Designing a minibinder against ribosomal protein uS17

An arginine on one of the target's strands is the most distinctive residue of this site. In the starting model, its charged tip pairs with acidic side chains of the binder while nonpolar ones rest against it. The target is the small ribosomal subunit protein uS17 from Acaryochloris marina, and the binder is a helical miniprotein of 72 residues. All structures and changes in binding described here come from computation, and none was measured in an experiment.

The target sequence is: MAIKERIGVVVSDKMDKTVVVAVSNRVPHKKYGKIVGQTRRYKAHDEENACHVGDRVRIRESRPLSRTKRWAVTDVLVAANRP

The starting binder sequence is: SDELPRMLVMEAGEMMKQLETDEDYEEMLDILDNLIRFLRRQDQRNRVVRESLASIRRDRREVAAELRRRRQ

Backbone model:
């Protein structure tokens, strides 16, 4: 599949039509054979402002919408409780 | 319930390990502020919520202090 997808949790929803998604990877360290964690931050487009902090979402790589926004939210997999 | 505050603390800690540039620190500060705002709206009678908020506030202080040092 040529299009990349990631699953992560929304950690910022303050921007209009944009969320920051934290995506954690657990990868084996080749040299030492241990599992190490990496979390990366992705800015993703959220056209409807539907995502909120704590939601677990799927994002897909898209055409650059801006210099720093190359991803878009495709699904909200688990919605967090709202206050 | 308690899973989300714990998850947010874990993810913040992991993201702190990835900070390299001044811009990274600035972005992290904004993320931590948004998490603090979110946790403050949760039920403060819940110990996990209070402990999570304290943890994120500590992270924010560390990021702010480091950004200040980098700009000297």
């Amino acid at each position: 599949m040529a299009i990349k997808e990631r699953i992560g949790v929304v950690v910022s929803d303050k921007m209009d039509k944009t969320v920051v998604v934290a995506v954690s990877n657990r990868v084996p360290h080749k040299k030492y054979g241990k599992i190490v964690g990496q979390t990366r931050r992705y800015k993703a487009h959220d056209e409807e402002n539907a995502c909120h902090v704590g939601d677990r979402v799927r994002i897909r790589e898209s055409r650059p919408l801006s210099r720093t926004k190359r991803w878009a939210v495709t699904d909200v997999l688990v919605a967090a409780n709202r206050p | 319930s308690d899973e989300l505050p714990r998850m947010l603390v874990m993810e913040a800690g992991e993201m702190m390990k990835q900070l390299e540039t001044d811009e990274d620190y600035e972005e992290m500060l904004d993320i931590l502020d948004n998490l603090i705002r979110f946790l403050r709206r949760q039920d403060q009678r819940n110990r996990v919520v209070r402990e999570s908020l304290a943890s994120i506030r500590r992270d924010r202080r560390e990021v702010a202090a480091e950004l200040r040092r980098r700009r000297q």

That arginine is target R41, which forms salt bridges with binder D24 and E27. Nearby, target V11 meets binder M15, I31 and L35. Each round mutates the running best, which at first is the starting design.

Round 1 changes L to G at position 35, in the binder's second helix, and the variant is predicted to bind worse. The leucine rests against target V11, whereas the glycine variant cannot be placed reliably on the target. Glycine has no side chain to cover a valine and also tends to loosen a helix, so either effect could be responsible. The starting design stays.

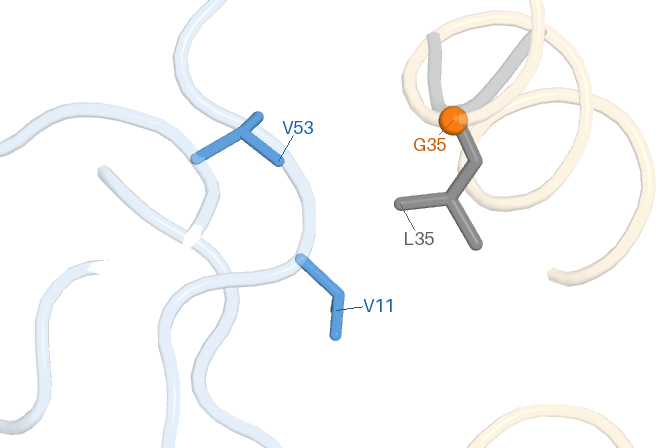
L to G at position 35, overlaid on the earlier pose near target V11 and V53, with the old side chain gray, the new one orange and target residues blue. Each close-up shows one of several predicted models, with close polar atoms joined by dashes; some don't hold up in repeat predictions, and the text doesn't count them.

Round 2 tries L to H at position 4, in the first helix, a mutation that is expected to hurt. Binder L4 lies against target G54, and with histidine there is no dependable bound arrangement. A glycine leaves the target's backbone open to close approach, and a nonpolar leucine probably covers it better than a polar ring does. L4 is retained.

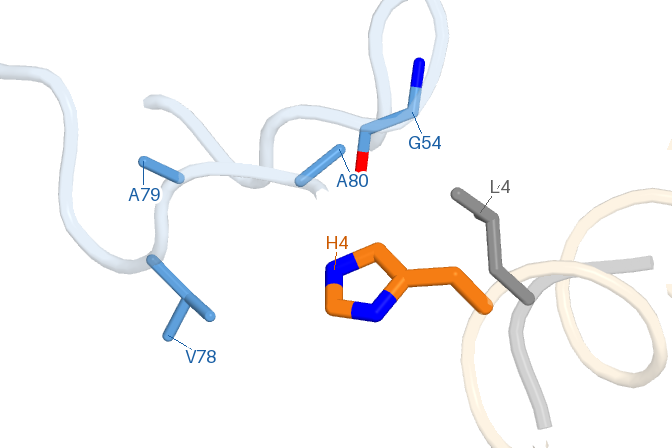
L to H at position 4, with target G54, V78, A79 and A80.

Round 3 combines M to N at position 15, D to W at position 30 and L to Y at position 35. The modelled interaction gets weaker. In the running best, M15 of the first helix touches target V11, A22, T39 and R41, binder D30 forms a salt bridge with target K14, and binder L35 covers target V11. The variant's placement is uncertain. Lost nonpolar surface, a lost charge pair and crowding by large rings are all plausible causes that this round cannot separate. The set is dropped.

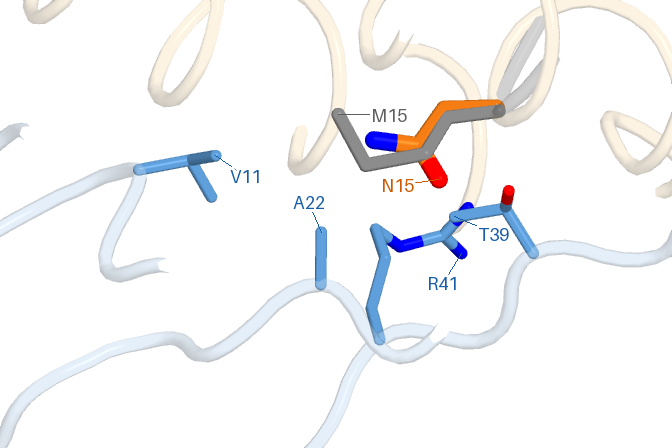
M to N at position 15, superimposed on the earlier pose beside target V11, A22, T39 and R41.

Round 4 brings together K to Q at position 17, D to E at position 30 and L to I at position 35, and the combination is predicted to be harmful. Binder K17 has no persistent partner on the target, while D30 and L35 engage target K14 and V11, respectively. The new complex is too uncertain to read contacts from. Even conservative mutations can upset a modelled interface, though no single one can be blamed here, and none is carried forward from this round.

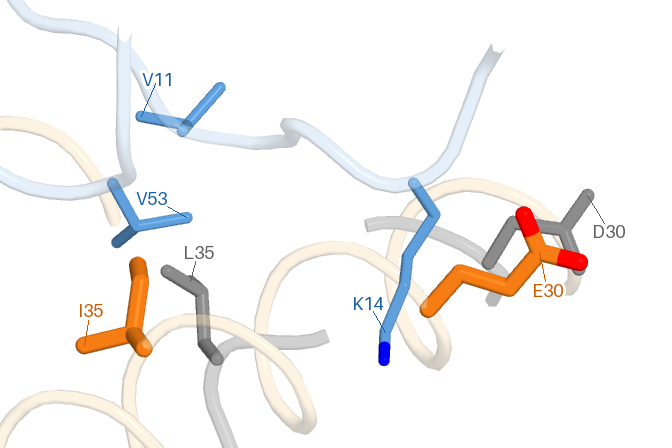
D to E at position 30 and L to I at position 35, with target V11, K14 and V53.

Round 5 makes the mutation N to T at position 34, in the second helix, and predicted binding stays about the same. The asparagine hydrogen bonds to the backbone of target V11 and leans on target S12. Threonine only grazes target V11 through K14 and V53. This suggests that the hydrogen bond adds little, or that a smaller side chain makes up for its loss. The running best is unchanged.

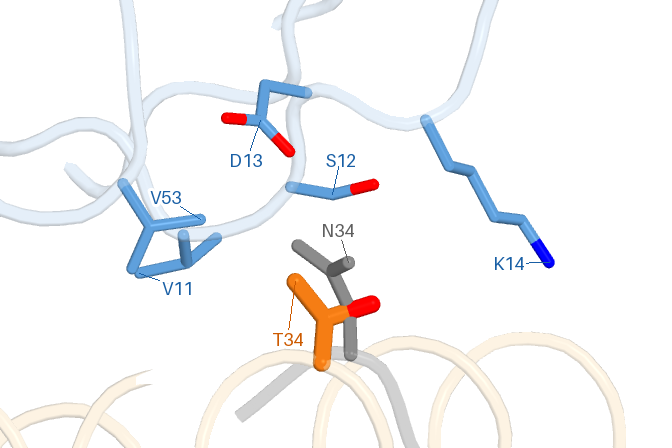
N to T at position 34, beside target V11, S12, D13, K14 and V53.

Round 6 changes E to T at position 11, in the first helix, and the design is predicted to bind better. The glutamate hydrogen bonds to target S24 and T39, while threonine only brushes target V11, A22 and T39. Other contacts shift as well. Binder E14 gains a hydrogen bond to target T39 and binder N34 meets target K14, while binder M15 loses contact with target A22 and binder I31 with target R41. The benefit may come from this resettling, since threonine itself does so little. This variant becomes the running best.

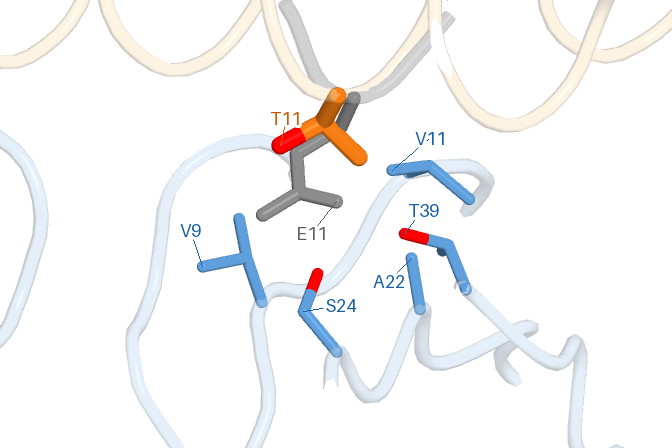
E to T at position 11, with target V9, V11, A22, S24 and T39.

Round 7 tests N to S at position 34, which is expected to help. The asparagine now touches target S12 and K14, and serine keeps only the contact with S12. The contacts alone do not explain the gain, although a small polar side chain may sit more easily where the helix passes this part of the target. S34 is carried forward with T11.

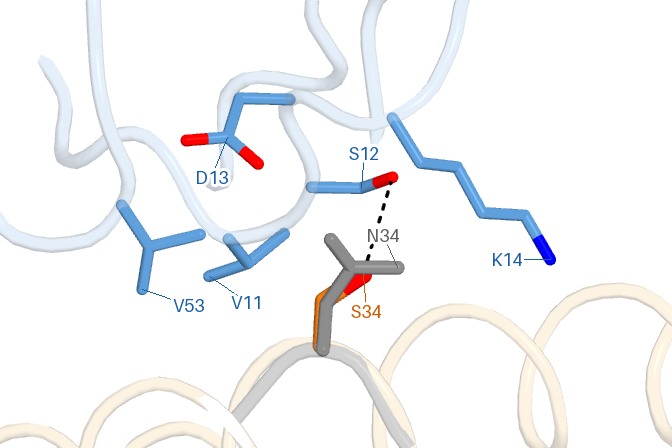
N to S at position 34, near target V11, S12, D13, K14 and V53.

In round 8, the mutation is L to I at position 8, in the first helix, and the modelled interaction gets weaker. Leucine makes glancing contact with target V9, and isoleucine has no lasting contact at all. Isoleucine branches closer to the backbone, which may cost it reach or suit the helix less well, but so faint a contact is thin evidence. L8 stays.

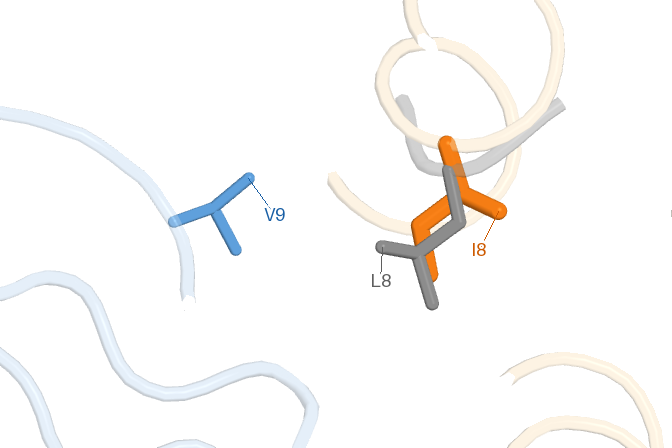
L to I at position 8, next to target V9.

Round 9 takes D to E at position 30 by itself, and it is predicted to be helpful. From its place in the second helix, the aspartate forms a salt bridge with target K14. Glutamate still lies against that lysine but exchanges the salt bridge for a hydrogen bond to target S12. The charge is the same, so the extra methylene group probably supplies useful reach. E30 joins the running best. The same mutation was part of the losing set in round 4, on an earlier design, which shows why a group's result should not be assigned to each member.

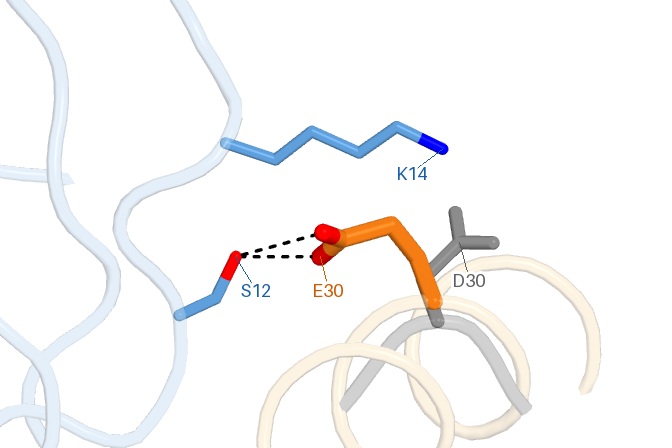
D to E at position 30, with target S12 and K14.

Round 10 isolates L to I at position 35, and this variant is predicted to bind far worse. Leucine sits firmly against target V11, but isoleucine hardly reaches it. Since these side chains are equal in size and both nonpolar, shape is the likely issue. Glycine also loses here, as does the combination containing tyrosine, which fits a preference for leucine in particular. L35 is kept.

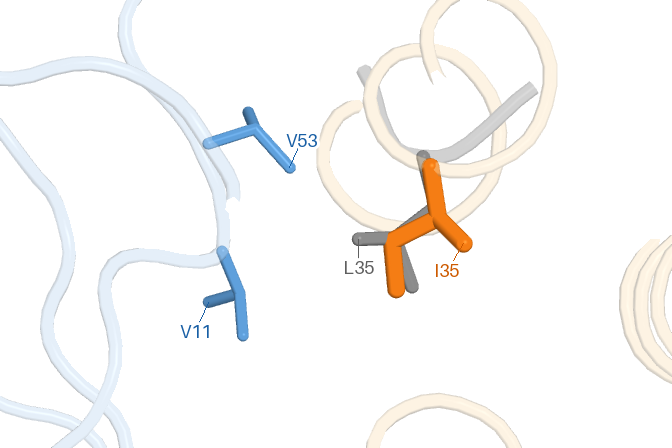
L to I at position 35, beside target V11 and V53.

Round 11 introduces S to M at position 34, and it is expected to hurt. In the running best, the serine touches target S12 and hydrogen bonds to it. Methionine spreads over target S12, D13, K14 and V53, but binder E30 loses both its hydrogen bond to target S12 and its contact with target K14. The larger side chain seems to gain its contacts at the expense of a useful neighbour. Serine remains.

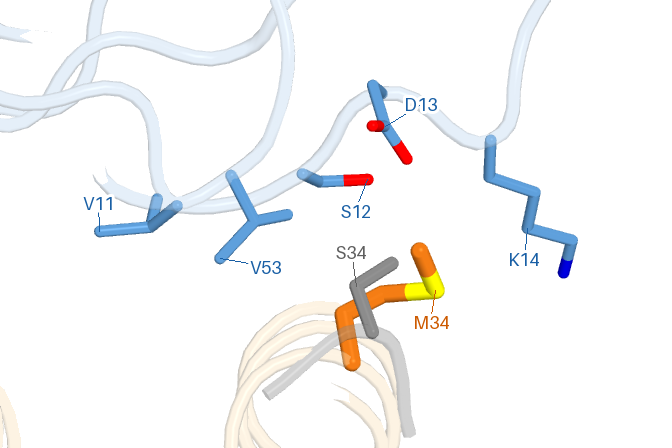
S to M at position 34, with target V11, S12, D13, K14 and V53.

Round 12 changes Q to L at position 18, in the loop after the first helix. The modelled interaction gets much weaker. The glutamine lies against target T39, and the leucine variant finds no convincing position on the target. This part of the site is largely polar and may accept a nonpolar side chain poorly, though the old contact does not explain so large a loss. The mutation is discarded.

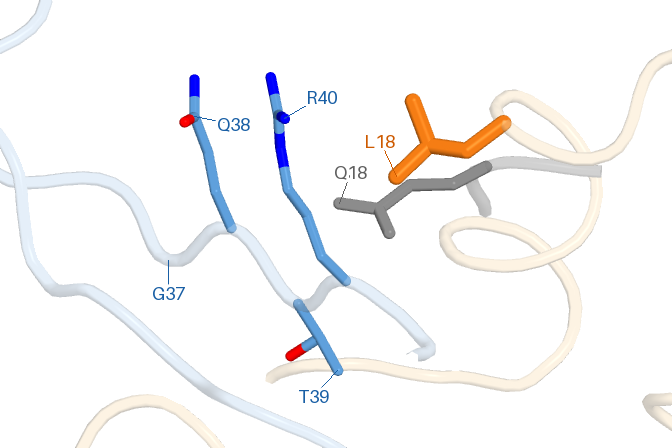
Q to L at position 18, overlaid on the earlier pose near target G37, Q38, T39 and R40.

Round 13 alters the first helix with L to V at position 4, M to Q at position 7 and M to L at position 15. Together they are predicted to be very harmful. Beforehand, binder L4 covers target G54, binder M7 covers target V9, and binder M15 lies against target T39 and R41. Afterwards the binding geometry is unresolved. Shortening one side chain, making another polar and branching a third may spoil the nonpolar face of the helix, but the share of each is unknown. The running best stands.

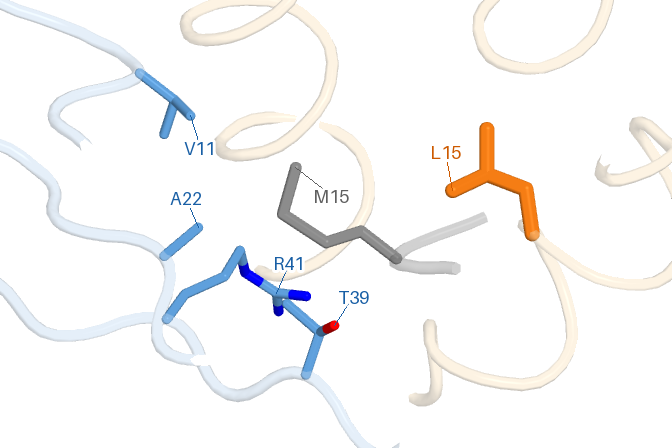
M to L at position 15, superimposed on the earlier pose with target V11, A22, T39 and R41.

Round 14 reverses a charge in the second helix with R to E at position 40, which is predicted to be harmless. Neither side chain keeps any contact with the target, and that probably explains why the result is about level. With no clear gain, the binder keeps its arginine.

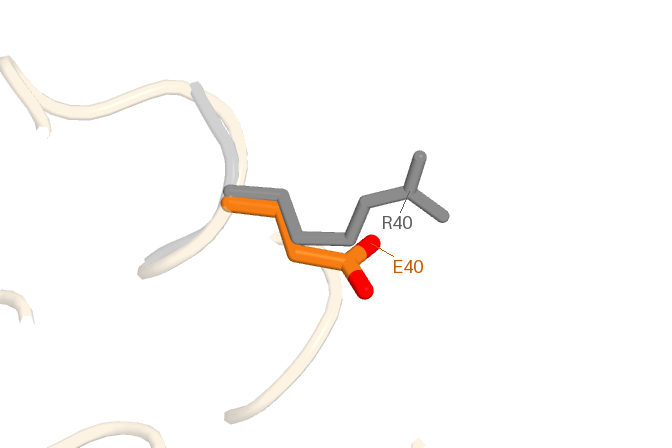
R to E at position 40, with no target residue near enough to draw.

Round 15 combines T to R at position 11, K to Q at position 17 and E to R at position 66, and the modelled interaction gets stronger. Where threonine only skims the surface, binder R11 hydrogen bonds to target S24 and lies against target S24 and T39. Binder L8 also settles onto target V9, and binder M15 regains target A22. Position 17 in the first helix and position 66 in the third have no stable target contact before or after. Arginine's long stem and hydrogen-bonding tip offer a tempting explanation at position 11, but no variant tests that mutation alone. All three enter the running best.

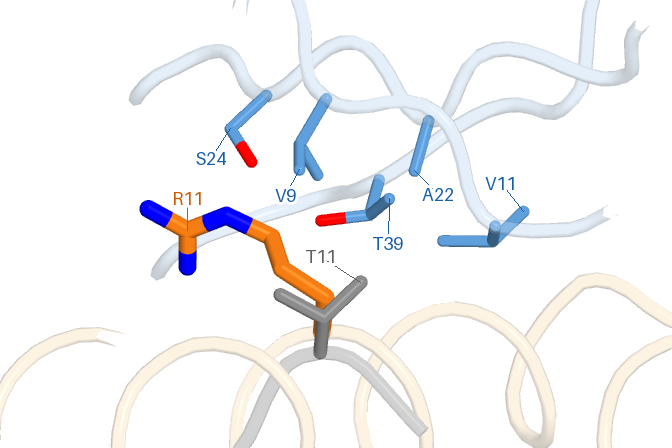
T to R at position 11, with target V9, V11, A22, S24 and T39.

Round 16 tries Q to S at position 42, in the loop after the second helix, and it is expected to make little difference. Glutamine lightly touches target N81, and serine just as lightly touches target P83. Trading marginal contacts at the end of the target chain apparently matters little. Q42 is retained.

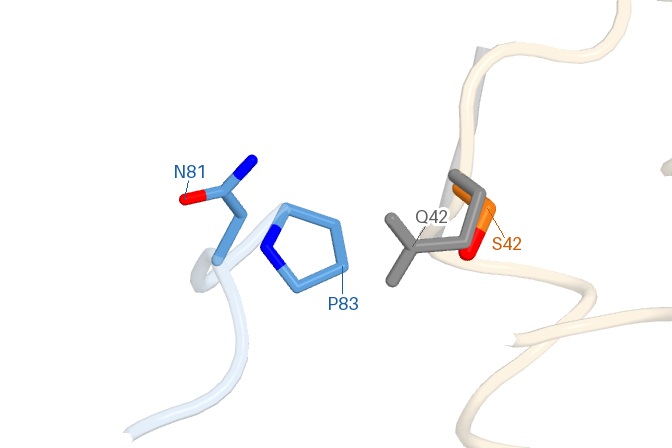
Q to S at position 42, near target N81 and P83.

With L to V at position 19, round 17 leaves predicted binding essentially unchanged. Both side chains only graze target R41 from the loop between the first two helices, so shortening the leucine probably removes little that the interface uses. The mutation is not adopted.

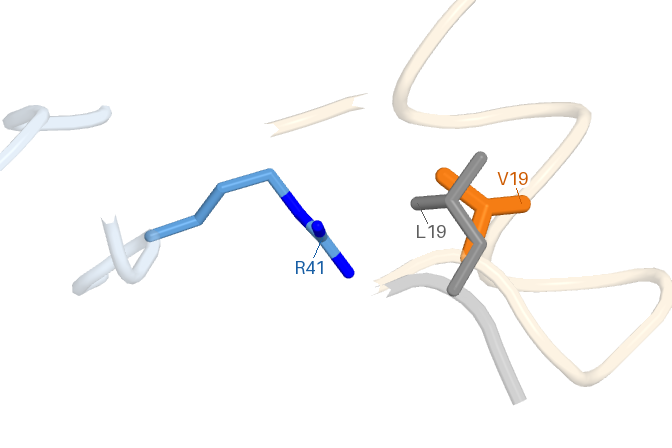
L to V at position 19, beside target R41.

Round 18 changes Q to R at position 18, and the effect is predicted to be neutral. In this running best, the glutamine makes only faint contact with target Q38, T39, R40 and R41. Arginine brings its positive charge close to that of target R40 with no evident penalty, perhaps because water screens the charges. Read alongside the leucine result on an earlier design, this hints that the position prefers a polar side chain. Q18 stays.

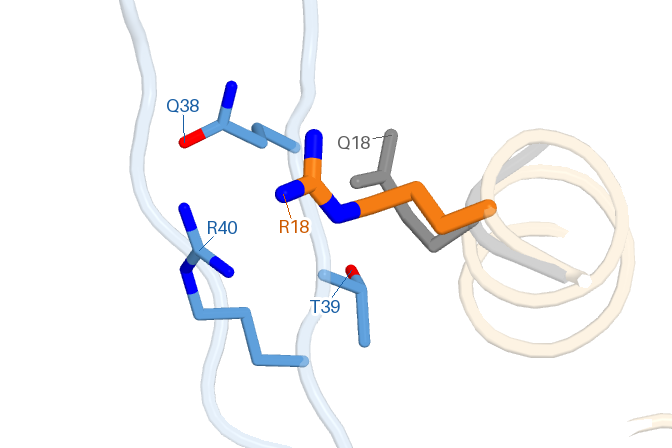
Q to R at position 18, with target Q38, T39 and R40.

The best design overall is the one from round 15, which is predicted to bind far better than the start and has a confidently modelled interface. Relative to the start, it carries E to R at position 11, K to Q at position 17, D to E at position 30, N to S at position 34 and E to R at position 66.

Its sequence is: SDELPRMLVMRAGEMMQQLETDEDYEEMLEILDSLIRFLRRQDQRNRVVRESLASIRRDRREVAARLRRRRQ

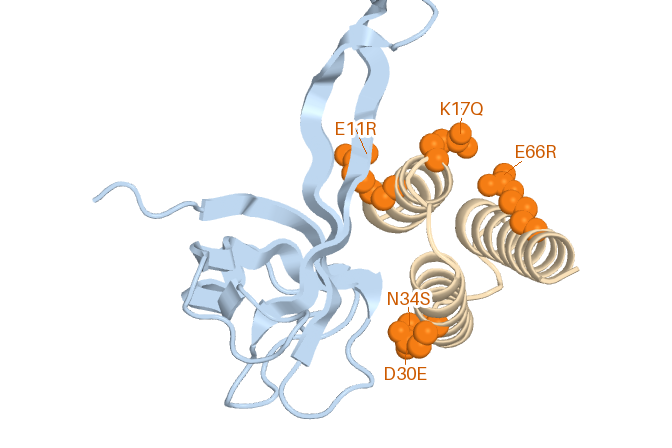
The whole final complex, with the target pale blue, the binder pale orange and the side chains that differ from the start as orange spheres.

Against this target, the predictions favor a pair of helices that lay well-fitted nonpolar side chains across the strands. Binder L4 covers target G54, M7 and L8 cover target V9, M15, I31 and L35 gather around target V11, and F38 meets target V53 and N81. Single mutations support leucine at positions 4, 8 and especially 35. The methionines change only within groups, so their individual importance is less certain, and the roles of I31 and F38 rest on modelled contacts alone.

Around that core, the predictions favor polar side chains of suitable length. Glutamate at binder position 30 and a small serine at position 34 suit the region of target S12 and K14. Acidic residues at binder positions 24 and 27, never varied here, pair with target R41, and the latter also with target K43. Binder E14 and R11 hydrogen bond to target T39 and S24, respectively, although the arginine is supported only as part of a group and threonine also improves on glutamate at position 11. Binder positions 19, 40 and 42 tolerate the mutations tried. The choices predicted to weaken binding, and so to avoid, are histidine at position 4, isoleucine at 8 or 35, glycine at 35, a bulky methionine at 34 and a nonpolar leucine at 18.